Swapping side chains in an antibody against an Elizabethkingia protein

Our target comes from an Elizabethkingia poly A polymerase head domain-containing protein: MEPKQDKLFQDLEIFDNPLLNEYCDHIYNSLADNFGNTSGIILGGSVARVLDGLTGYEPKDVDFIIKDQYVYRFFQANVRILFPEFSIVEDNMRIIIFTGIVAIELWKGGTIYATQEKLYKNKLSYIV

Our starting binder is an antibody Fv: VH: QVQLQESGPGLVAPSQSLSITCTVSGFSLTSYSMNWVRQPPGKGLEWLGMIKRRGTTAYNSALKSRLSISKDNSKSQVFLKMNSLHTDDTARYYCARNHILFALYWGQGTTLTVSS VL: DIVLTQSPASLSASVGETVTITCRASGNIYGLLAWYQQKQGKSPQLLVYYADDLADGVPSRFSGSGSGTQYSLKINSLQPEDFGSYYCQHGNLLLATFGGGTKLEIK

Folding the sequences together gives this model.
Amino acid sequence: MEPKQDKLFQDLEIFDNPLLNEYCDHIYNSLADNFGNTSGIILGGSVARVLDGLTGYEPKDVDFIIKDQYVYRFFQANVRILFPEFSIVEDNMRIIIFTGIVAIELWKGGTIYATQEKLYKNKLSYIV
Amino acid sequence: QVQLQESGPGLVAPSQSLSITCTVSGFSLTSYSMNWVRQPPGKGLEWLGMIKRRGTTAYNSALKSRLSISKDNSKSQVFLKMNSLHTDDTARYYCARNHILFALYWGQGTTLTVSS
Amino acid sequence: DIVLTQSPASLSASVGETVTITCRASGNIYGLLAWYQQKQGKSPQLLVYYADDLADGVPSRFSGSGSGTQYSLKINSLQPEDFGSYYCQHGNLLLATFGGGTKLEIK
């Protein structure tokens, strides 16, 4: 019997493409399983602005801001285990996962200037 | 108060199966990952496996074919089962709860002796 | 699979001395390394996590350091209660592993 998984992005239907919602839930579930919560990551960039009602354009990538250096190190070590099918590159500022739909980007904290944390439908934290 | 207590058979014959129970209190198994670790007499620590808060398991690759870890969240119990015991499986067996990614709370351990 | 090699396997030291224990990984572990202390007849206790963060209640004479494949535990001004065994541990999503241990004995 497979273990129960949270379906936060899937239930909220954040993206029209259900695979993209599944990939984001995979990221969040890996944090919950290993850290006990998801407070070390937050949705930012153009997706966050769409959720906040600041723009209507479809996002061209998915940006997550990693708020905790230990969570960032966790992804450095494990992102290729989490997504063995995707090409993954890293630079000084971020980890980029090429999903074939849009890129998912995991940014080091302090590299994106956003200041207001908000809660989408009382469930998903984002920052603008 | 966080408490972990292992209980097991103590003495088992070779080729038989082991079942050890870790009973926990002071926290929910739905909130924390649990590890099994053993230590043969006079030797170092050997990680056996873990069960994550949502039920996913991982095992020591050398022992994977003989191990099964499960839990009952409602009874606050984690189970270690090991088949086809050898005398080399004689050890103290610990359960441990993670803090962040590493084990902070350990049980006192229970000794298993595998002997004819 | 990552292999951890601890050195030395045993070490004798006097109270008040400074000692260093090392842990070498067979590949990059990105600082995902913990140090445990085990006193004779007792369960292990977490000392350091993430290579350099002290667990709550651990005296400041303990310190961890390292990156990549090389990691160290340093004990300044050794106290009588510090004698025992020390283990490094690494884990990723697939597995965890312990180093072979270092026994610290009083000289």
């Amino acid at each position: 019997m497979e273990p129960k998984q949270d379906k936060l992005f899937q239930d909220l239907e954040i993206f029209d493409n259900p695979l993209l919602n599944e990939y984001c839930d995979h990221i969040y579930n890996s944090l919950a399983d290993n850290f006990g919560n998801t407070s070390g990551i937050i949705l930012g960039g153009s997706v966050a602005r769409v959720l906040d009602g600041l723009t209507g354009y479809e996002p061209k990538d998915v940006d997550f801001i990693i708020k905790d250096q230990y969570v960032y190190r966790f992804f450095q070590a494990n992102v290729r285990i989490l997504f063995p099918e995707f090409s993954i590159v890293e630079d000084n500022m971020r980890i980029i996962i090429f999903t074939g739909i849009v890129a998912i980007e995991l940014w080091k904290g302090g590299t994106i200037y956003a200041t207001q944390e908000k809660l989408y439908k009382n469930k998903l934290s984002y920052i603008v | 108060q966080v408490q972990l207590q292992e209980s097991g058979p103590g003495l088992v014959a070779p080729s038989q199966s082991l079942s050890i129970t870790c009973t926990v209190s002071g926290f929910s198994l739905t909130s924390y990952s649990m590890n099994w670790v053993r230590q043969p007499p006079g030797k170092g620590l050997e990680w056996l496996g873990m069960i994550k808060r949502r039920g996913t398991t991982a095992y020591n690759s050398a022992l994977k074919s003989r191990l099964s870890i499960s839990k009952d969240n409602s009874k606050s119990q984690v189970f270690l089962k090991m088949n086809s015991l050898h005398t080399d499986d004689t050890a103290r067996y610990y359960c441990a709860r993670n803090h962040i990614l590493f084990a902070l709370y350990w049980g006192q351990g229970t000794t298993l002796t595998v002997s004819s | 699979d990552i292999v951890l090699t601890q050195s030395p396997a045993s070490l004798s030291a006097s109270v008040g001395e400074t000692v260093t224990i090392t842990c070498r990984a067979s590949g990059n572990i990105y600082g995902l390394l913990a140090w445990y202390q085990q006193k004779q007849g007792k369960s292990p206790q977490l000392l350091v996590y993430y290579a350099d963060d002290l667990a709550d209640g651990v005296p400041s004479r303990f310190s961890g350091s390292g990156s990549g494949t090389q990691y160290s535990l340093k004990i300044n001004s050794l106290q009588p209660e510090d004698f025992g065994s020390y283990y490094c541990q690494h884990g990723n999503l697939l597995l965890a592993t312990f180093g072979g241990g270092t026994k610290l004995e009083i000289k």

I mark antibody residues HC or LC, for heavy or light chain, numbered sequentially along each chain. Unmarked residues belong to the target. Every structure here is computed, so take each effect on binding as a prediction.

The site is mostly helical. On one side, HC Arg54 forms salt bridges with Asp6 and Asp33. In the middle, HC Leu101 and LC Leu93 cover a largely hydrophobic patch around Phe35, Phe74 and Leu82. Other light-chain residues reach Tyr70, Ala77 and Ile81. We compare each mutant with the best design so far, which I call the reference.

1. We begin with HC S31Y/R54N/G55F and LC Y30Q. HC Ser31 and HC Gly55 have no lasting contacts, HC Arg54 pairs with the aspartates, and LC Tyr30 rests on Gln76 and Ala77. This mutant is predicted to be a weaker binder than the reference. The model cannot place it reliably, but losing a positive charge beside acidic residues is a plausible cost.

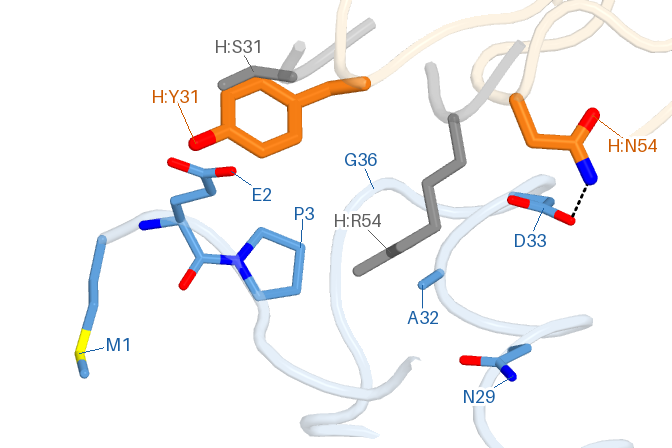
HC R54N/S31Y near Asn29, Ala32 and Asp33, with old side chains gray, new ones orange and target residues blue. The close-ups each come from a single predicted structure, whose polar contacts are dashed; the text counts only contacts that most of the models share.

2. Next come HC S31T/R54K and LC L32Y/L94Y. Besides the same serine and salt-bridging arginine, these replace LC Leu32, which grazes Arg73, Phe74, Ala77 and Asn78, and LC Leu94, which meets Ile81. Predicted binding strength seems lower than for the reference. The new contacts are uncertain. Lysine keeps the charge, so perhaps arginine's shape matters, or the tyrosines are too bulky.

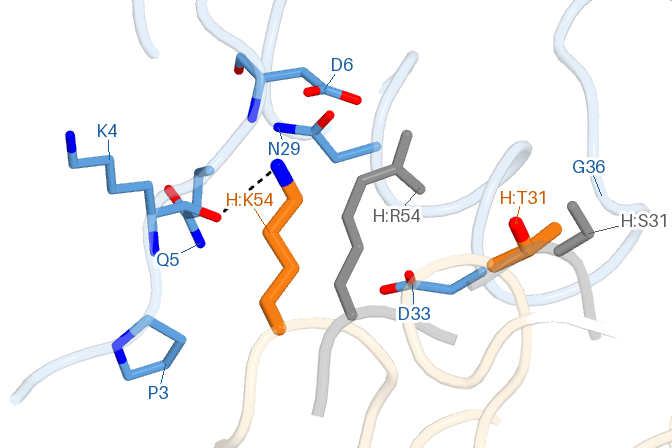
HC R54K/S31T near Asp6, Asn29 and Asp33.

3. Now take HC L101A with LC Y30F/D53Y/L93S. HC Leu101 and LC Leu93 share Phe74, LC Tyr30 covers Gln76 and Ala77, and LC Asp53 hydrogen-bonds to Tyr70. Carrying these swaps, the binder is expected to attach less firmly. No dependable arrangement emerges, though alanine and serine would probably leave the hydrophobic patch poorly covered.

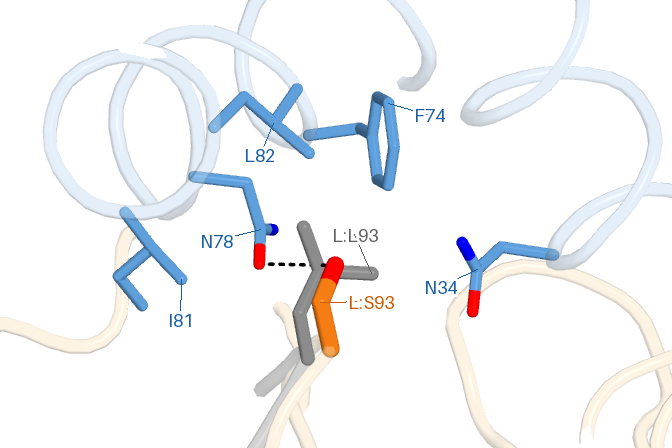
LC L93S beside Phe74, Asn78, Ile81 and Leu82.

4. LC G31S/L94I changes a glycine that brushes Arg73 and the leucine against Ile81. The model makes this a weaker binder than the reference, and leaves its position unsettled. Either the loop needs glycine's backbone freedom or isoleucine's branching fits poorly, I suspect, but we cannot separate the two.

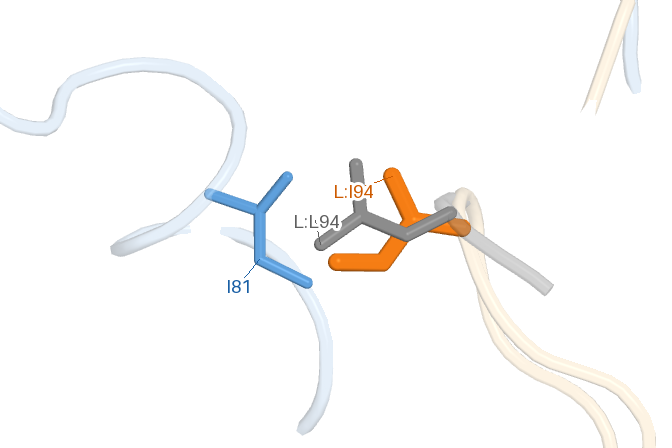
LC L94I beside Ile81.

5. Consider HC L101F with LC L93I. HC Leu101 touches Asn34, Phe35 and Phe74, while LC Leu93 touches Phe74, Asn78 and Leu82. Computed binding strength seems higher, and this mutant becomes the reference. LC Ile93 adds Ile81 and keeps the backbone hydrogen bond to Asn78. HC Phe101 holds Asn34 and Phe74 but gives up Phe35, and HC Arg53 leaves Ala32. The pair may fit the hydrophobic patch more closely, though neither swap is tested alone.

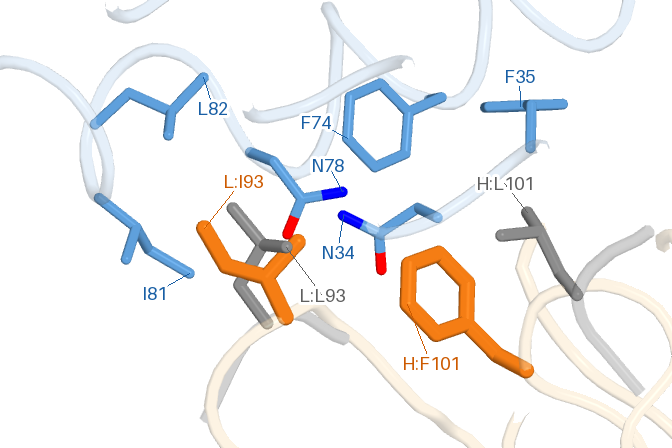
LC L93I and HC L101F among Asn34, Phe35, Phe74 and Ile81.

6. Here we have HC R53H/T56W and LC L32K/I93W. HC Arg53 hydrogen-bonds to the Asp33 backbone, HC Thr56 and LC Leu32 make glancing contacts, and LC Ile93 sits in the hydrophobic patch. With these swaps, the binder is predicted to attach far less firmly. Its placement is unreliable. Tryptophan may overfill the patch, and Arg73 may repel the new lysine.

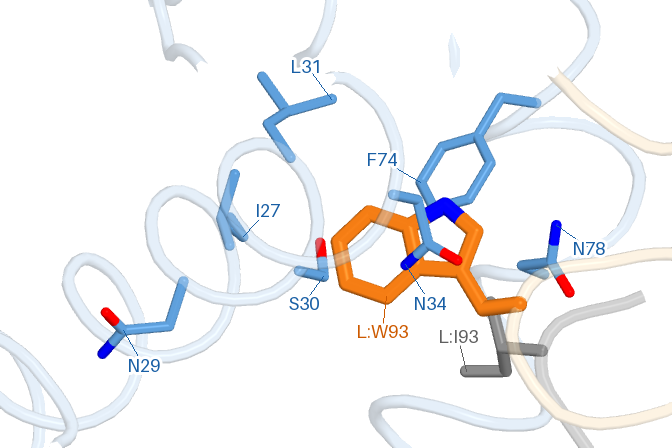
LC I93W, overlaid on the reference pose, near Asn34, Phe74 and Asn78.

7. HC K52Q with LC Y50V replaces a lysine that skims Asp33 and Asn34, and a tyrosine that lies against Tyr70 and has a backbone hydrogen bond with Arg73. In predicted binding, this mutant is about the same as the reference, which stays. HC Gln52 remains peripheral, and LC Val50 keeps Tyr70 without the Arg73 bond. LC Leu32 settles against Arg73, while HC Arg53 loses Gly36 and HC Arg54 loses Asn29. A ring at LC 50 appears dispensable.

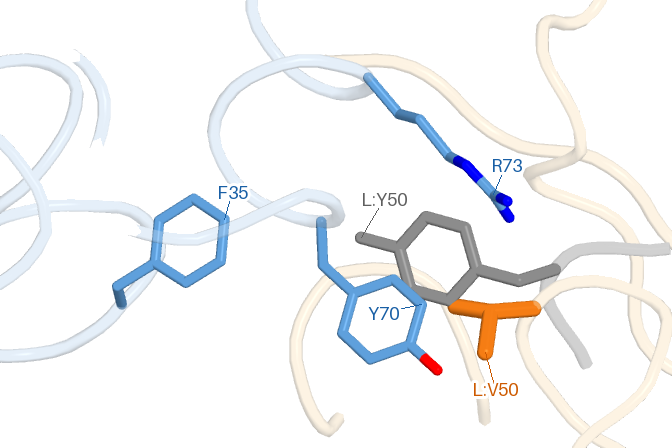
LC Y50V near Phe35, Tyr70 and Arg73.

8. HC F101Q with LC L94F alters the ring against Asn34 and Phe74, and the leucine against Ile81. Modelled binding strength seems far lower than for the reference. There are no trustworthy new contacts to read, but polar glutamine is probably a poor partner for Phe74, and the added ring may crowd Ile81.

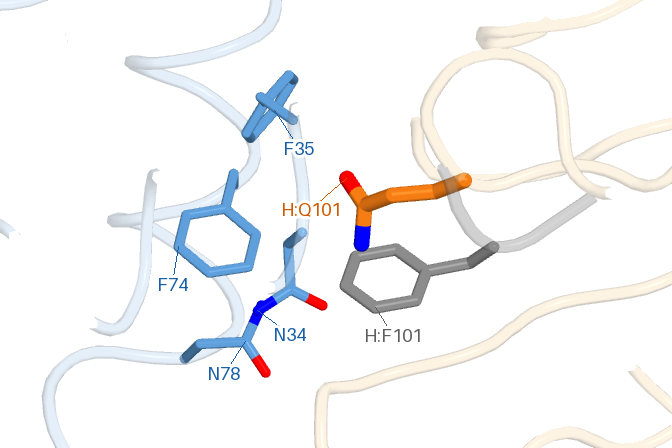
HC F101Q near Asn34, Phe35 and Phe74.

9. In LC Y30I/N92Y, the old tyrosine lies over Gln76 and Ala77, and the old asparagine touches Ile81. Carrying this pair, the binder is expected to hold far less firmly. The model finds no convincing fit. Isoleucine may be a poor substitute for a flat ring along the helix, or tyrosine may be too large at LC 92.

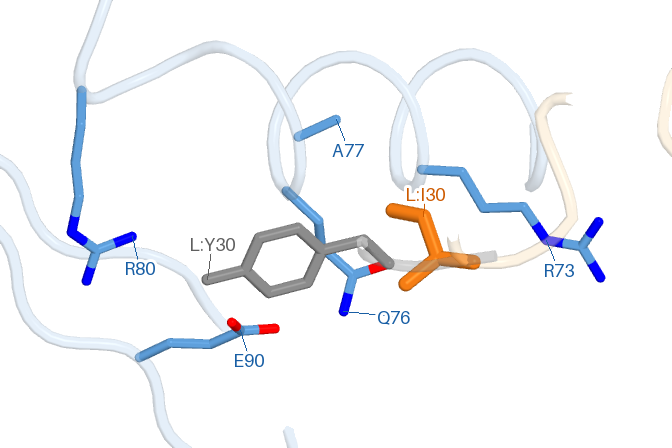
LC Y30I near Gln76, Ala77 and Arg80.

10. We turn to HC R53Y/T56I and LC Y50Q/I93L. HC Arg53 bonds to the Asp33 backbone, HC Thr56 grazes Pro3 and Asp33, LC Tyr50 meets Tyr70 and Arg73, and LC Ile93 occupies the patch. The prediction is essentially no different from the reference, so we keep none of these. HC Tyr53 loses the bond but lies along Asp33 through Gly36, and HC Ile56 meets Asp33. LC Gln50 retains Tyr70, and LC Leu93 matches the isoleucine's contacts. New packing may offset the lost hydrogen bonds.

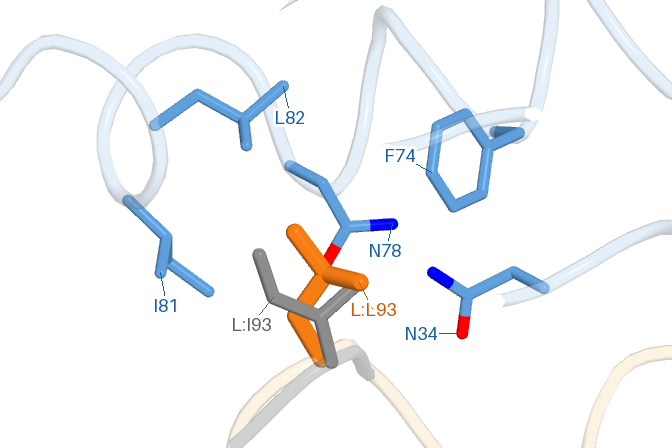
LC I93L beside Phe74, Asn78, Ile81 and Leu82.

11. HC G55D with LC N92D puts acids in place of a glycine just reaching Pro3 and the asparagine on Ile81. Computed binding strength seems level with the reference, which we retain. HC Asp55 touches Met1, and LC Asp92 still meets Ile81. Aspartate is close to asparagine in shape, which may be why LC 92 accepts it.

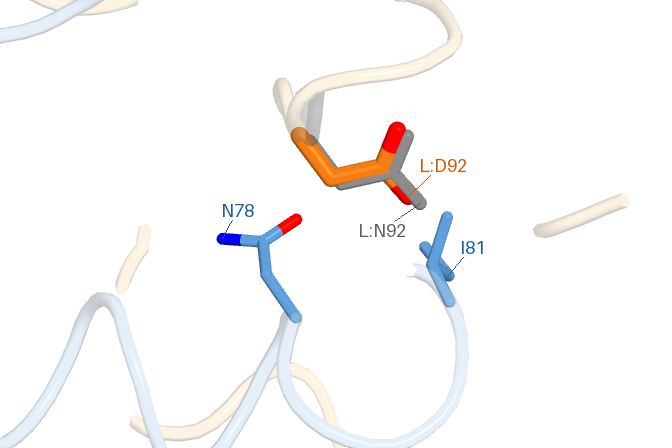
LC N92D beside Asn78 and Ile81.

12. LC I29V/G31D/Y50S/N92E stays within one chain. LC Ile29 has no lasting contact, LC Gly31 brushes Arg73, LC Tyr50 meets Tyr70 and Arg73, and LC Asn92 meets Ile81. This binder is predicted to attach far less firmly, with no reliable geometry. Since LC 50 has tolerated other side chains and LC 92 an acid, I lean toward the lost glycine or glutamate's extra length as the cause.

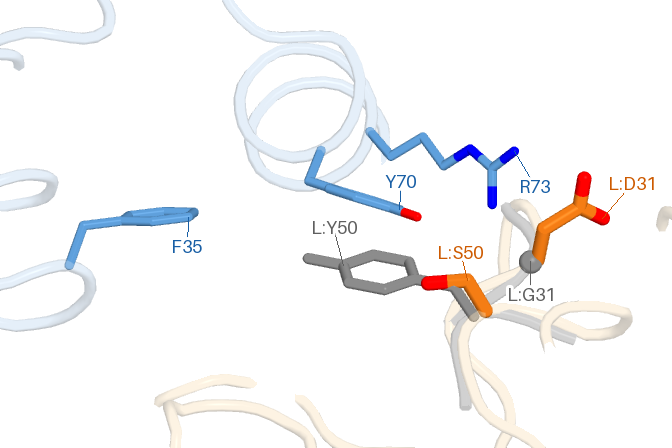
LC Y50S/G31D, overlaid on the reference pose, near Tyr70 and Arg73.

13. Now HC F101L joins LC L32F/D53S/N92Y. HC Phe101 contacts Asn34 and Phe74, LC Leu32 skims Arg73, Ala77 and Asn78, LC Asp53 bonds to Tyr70, and LC Asn92 touches Ile81. The mutant is computed to be a far weaker binder than the reference, and its contacts are unresolved. Leucine served at HC 101 in the starting design, so light-chain crowding or the loss of the Tyr70 bond may explain more of the drop.

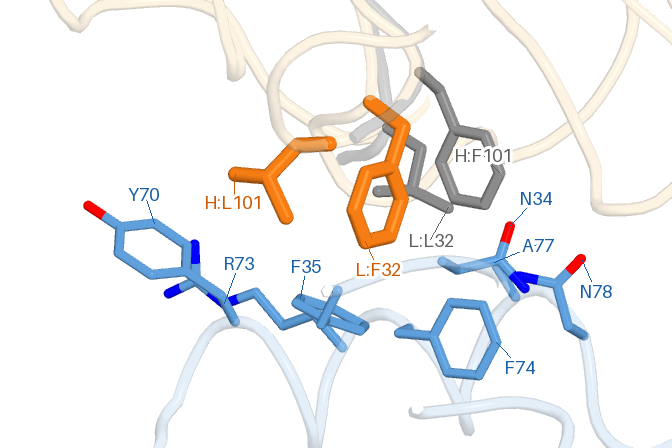
LC L32F and HC F101L near Asn34, Arg73, Phe74 and Ala77.

14. Take HC K52Y/F102L with LC L32V/G91K. HC Lys52 lightly touches Asp33 and Asn34, LC Leu32 skims the Arg73 helix, and neither HC Phe102 nor LC Gly91 has a steady partner on the target. Predicted binding strength seems far higher, making this the reference. HC Tyr52 lies against Asp33 and hydrogen-bonds to Asn34, LC Val32 meets Arg73, and LC Lys91 grazes Asn34. HC Leu102 stays off the target, but HC Phe101 gains Phe35 as HC Ile100 moves from Phe35 to Tyr70. The loops may seat better together, though no single swap can claim the gain.

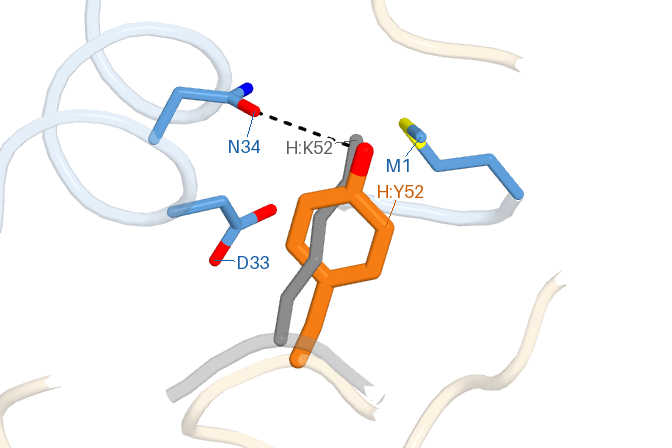
HC K52Y near Met1, Asp33 and Asn34.

15. Next are HC S31V/R54I/F101P and LC G31A. HC Ser31 has no regular contact, HC Arg54 bridges Asp6 and Asp33, HC Phe101 covers Asn34, Phe35 and Phe74, and LC Gly31 brushes Arg73. So altered, the binder is expected to attach far less firmly. HC Val31 reaches Gly36 and LC Ala31 meets Arg73, but HC Ile54 touches only Gln5 and HC Pro101 only Phe35. HC Tyr52 also loses its Asn34 bond. Although HC Arg53 picks up a salt bridge to Asp33, that probably cannot repay the losses at Asp6 and Phe74.

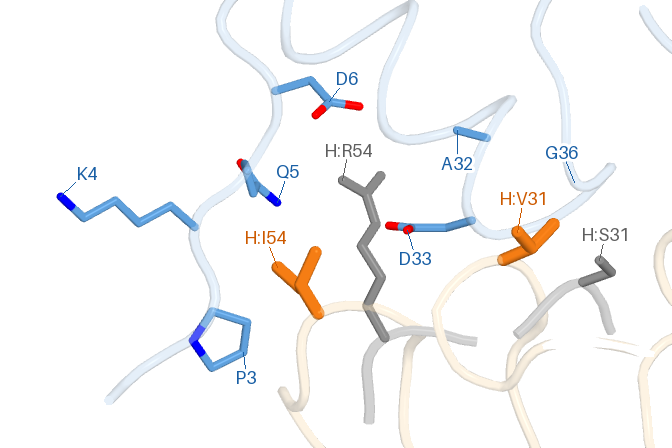
HC R54I/S31V near Gln5, Asp6, Asp33 and Gly36.

16. HC Y52R/I100L replaces the tyrosine on Asp33 and Asn34, and the isoleucine on Tyr70. In modelled binding, this mutant is much the same as the reference, which stands. HC Arg52 only grazes Asp33, HC Leu100 keeps Tyr70, and HC Arg54 regains a hydrogen bond to Asn29. The tyrosine's bond to Asn34 therefore looks replaceable, which cautions against crediting it alone for mutant 14.

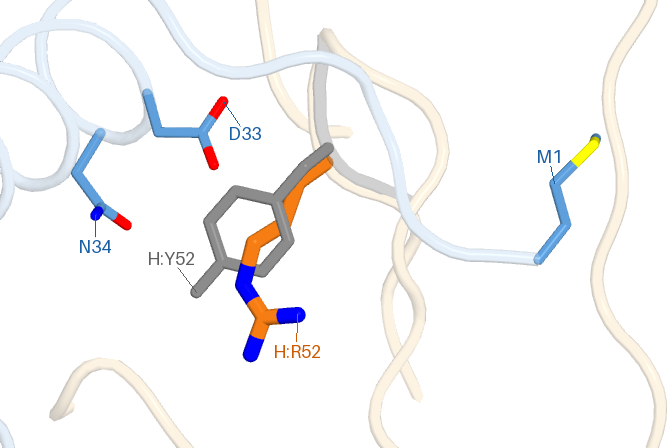
HC Y52R near Met1, Asp33 and Asn34.

The best design overall is mutant 14, predicted to bind far more strongly than the start. It carries HC K52Y/L101F/F102L and LC L32V/G91K/L93I: VH: QVQLQESGPGLVAPSQSLSITCTVSGFSLTSYSMNWVRQPPGKGLEWLGMIYRRGTTAYNSALKSRLSISKDNSKSQVFLKMNSLHTDDTARYYCARNHIFLALYWGQGTTLTVSS VL: DIVLTQSPASLSASVGETVTITCRASGNIYGVLAWYQQKQGKSPQLLVYYADDLADGVPSRFSGSGSGTQYSLKINSLQPEDFGSYYCQHKNILLATFGGGTKLEIK

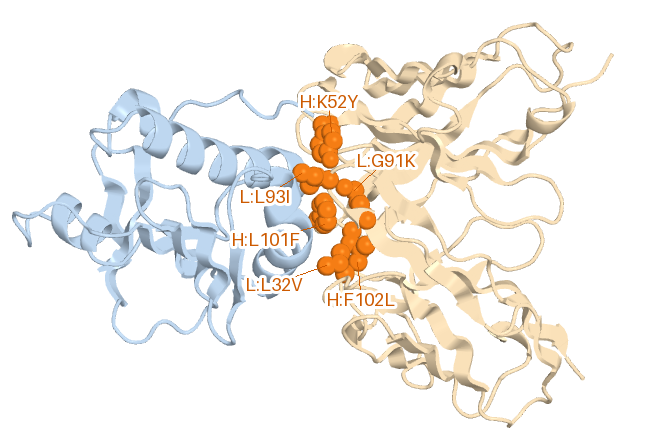
The final complex, with the target pale blue, the binder pale orange and side chains changed from the start as orange spheres.

So what does this target want? Swaps always arrive in groups, so each preference is an inference. At the hydrophobic center, the predictions favor phenylalanine at HC 101 and isoleucine or leucine at LC 93, with LC Leu94 against Ile81. On the acidic side they favor keeping HC Arg54 for Asp6 and Asp33. Along the helix from Tyr70 to Ile81, they favor LC Tyr30, LC Gly31, LC Asp53, a compact aliphatic residue at LC 32, and asparagine or aspartate at LC 92.

There appears to be room for variety at HC 52, HC 53 and LC 50. The predictions argue against small or polar residues in the hydrophobic center, proline at HC 101, removing HC Arg54, and extra bulk at LC 31, LC 32 or LC 92 through 94.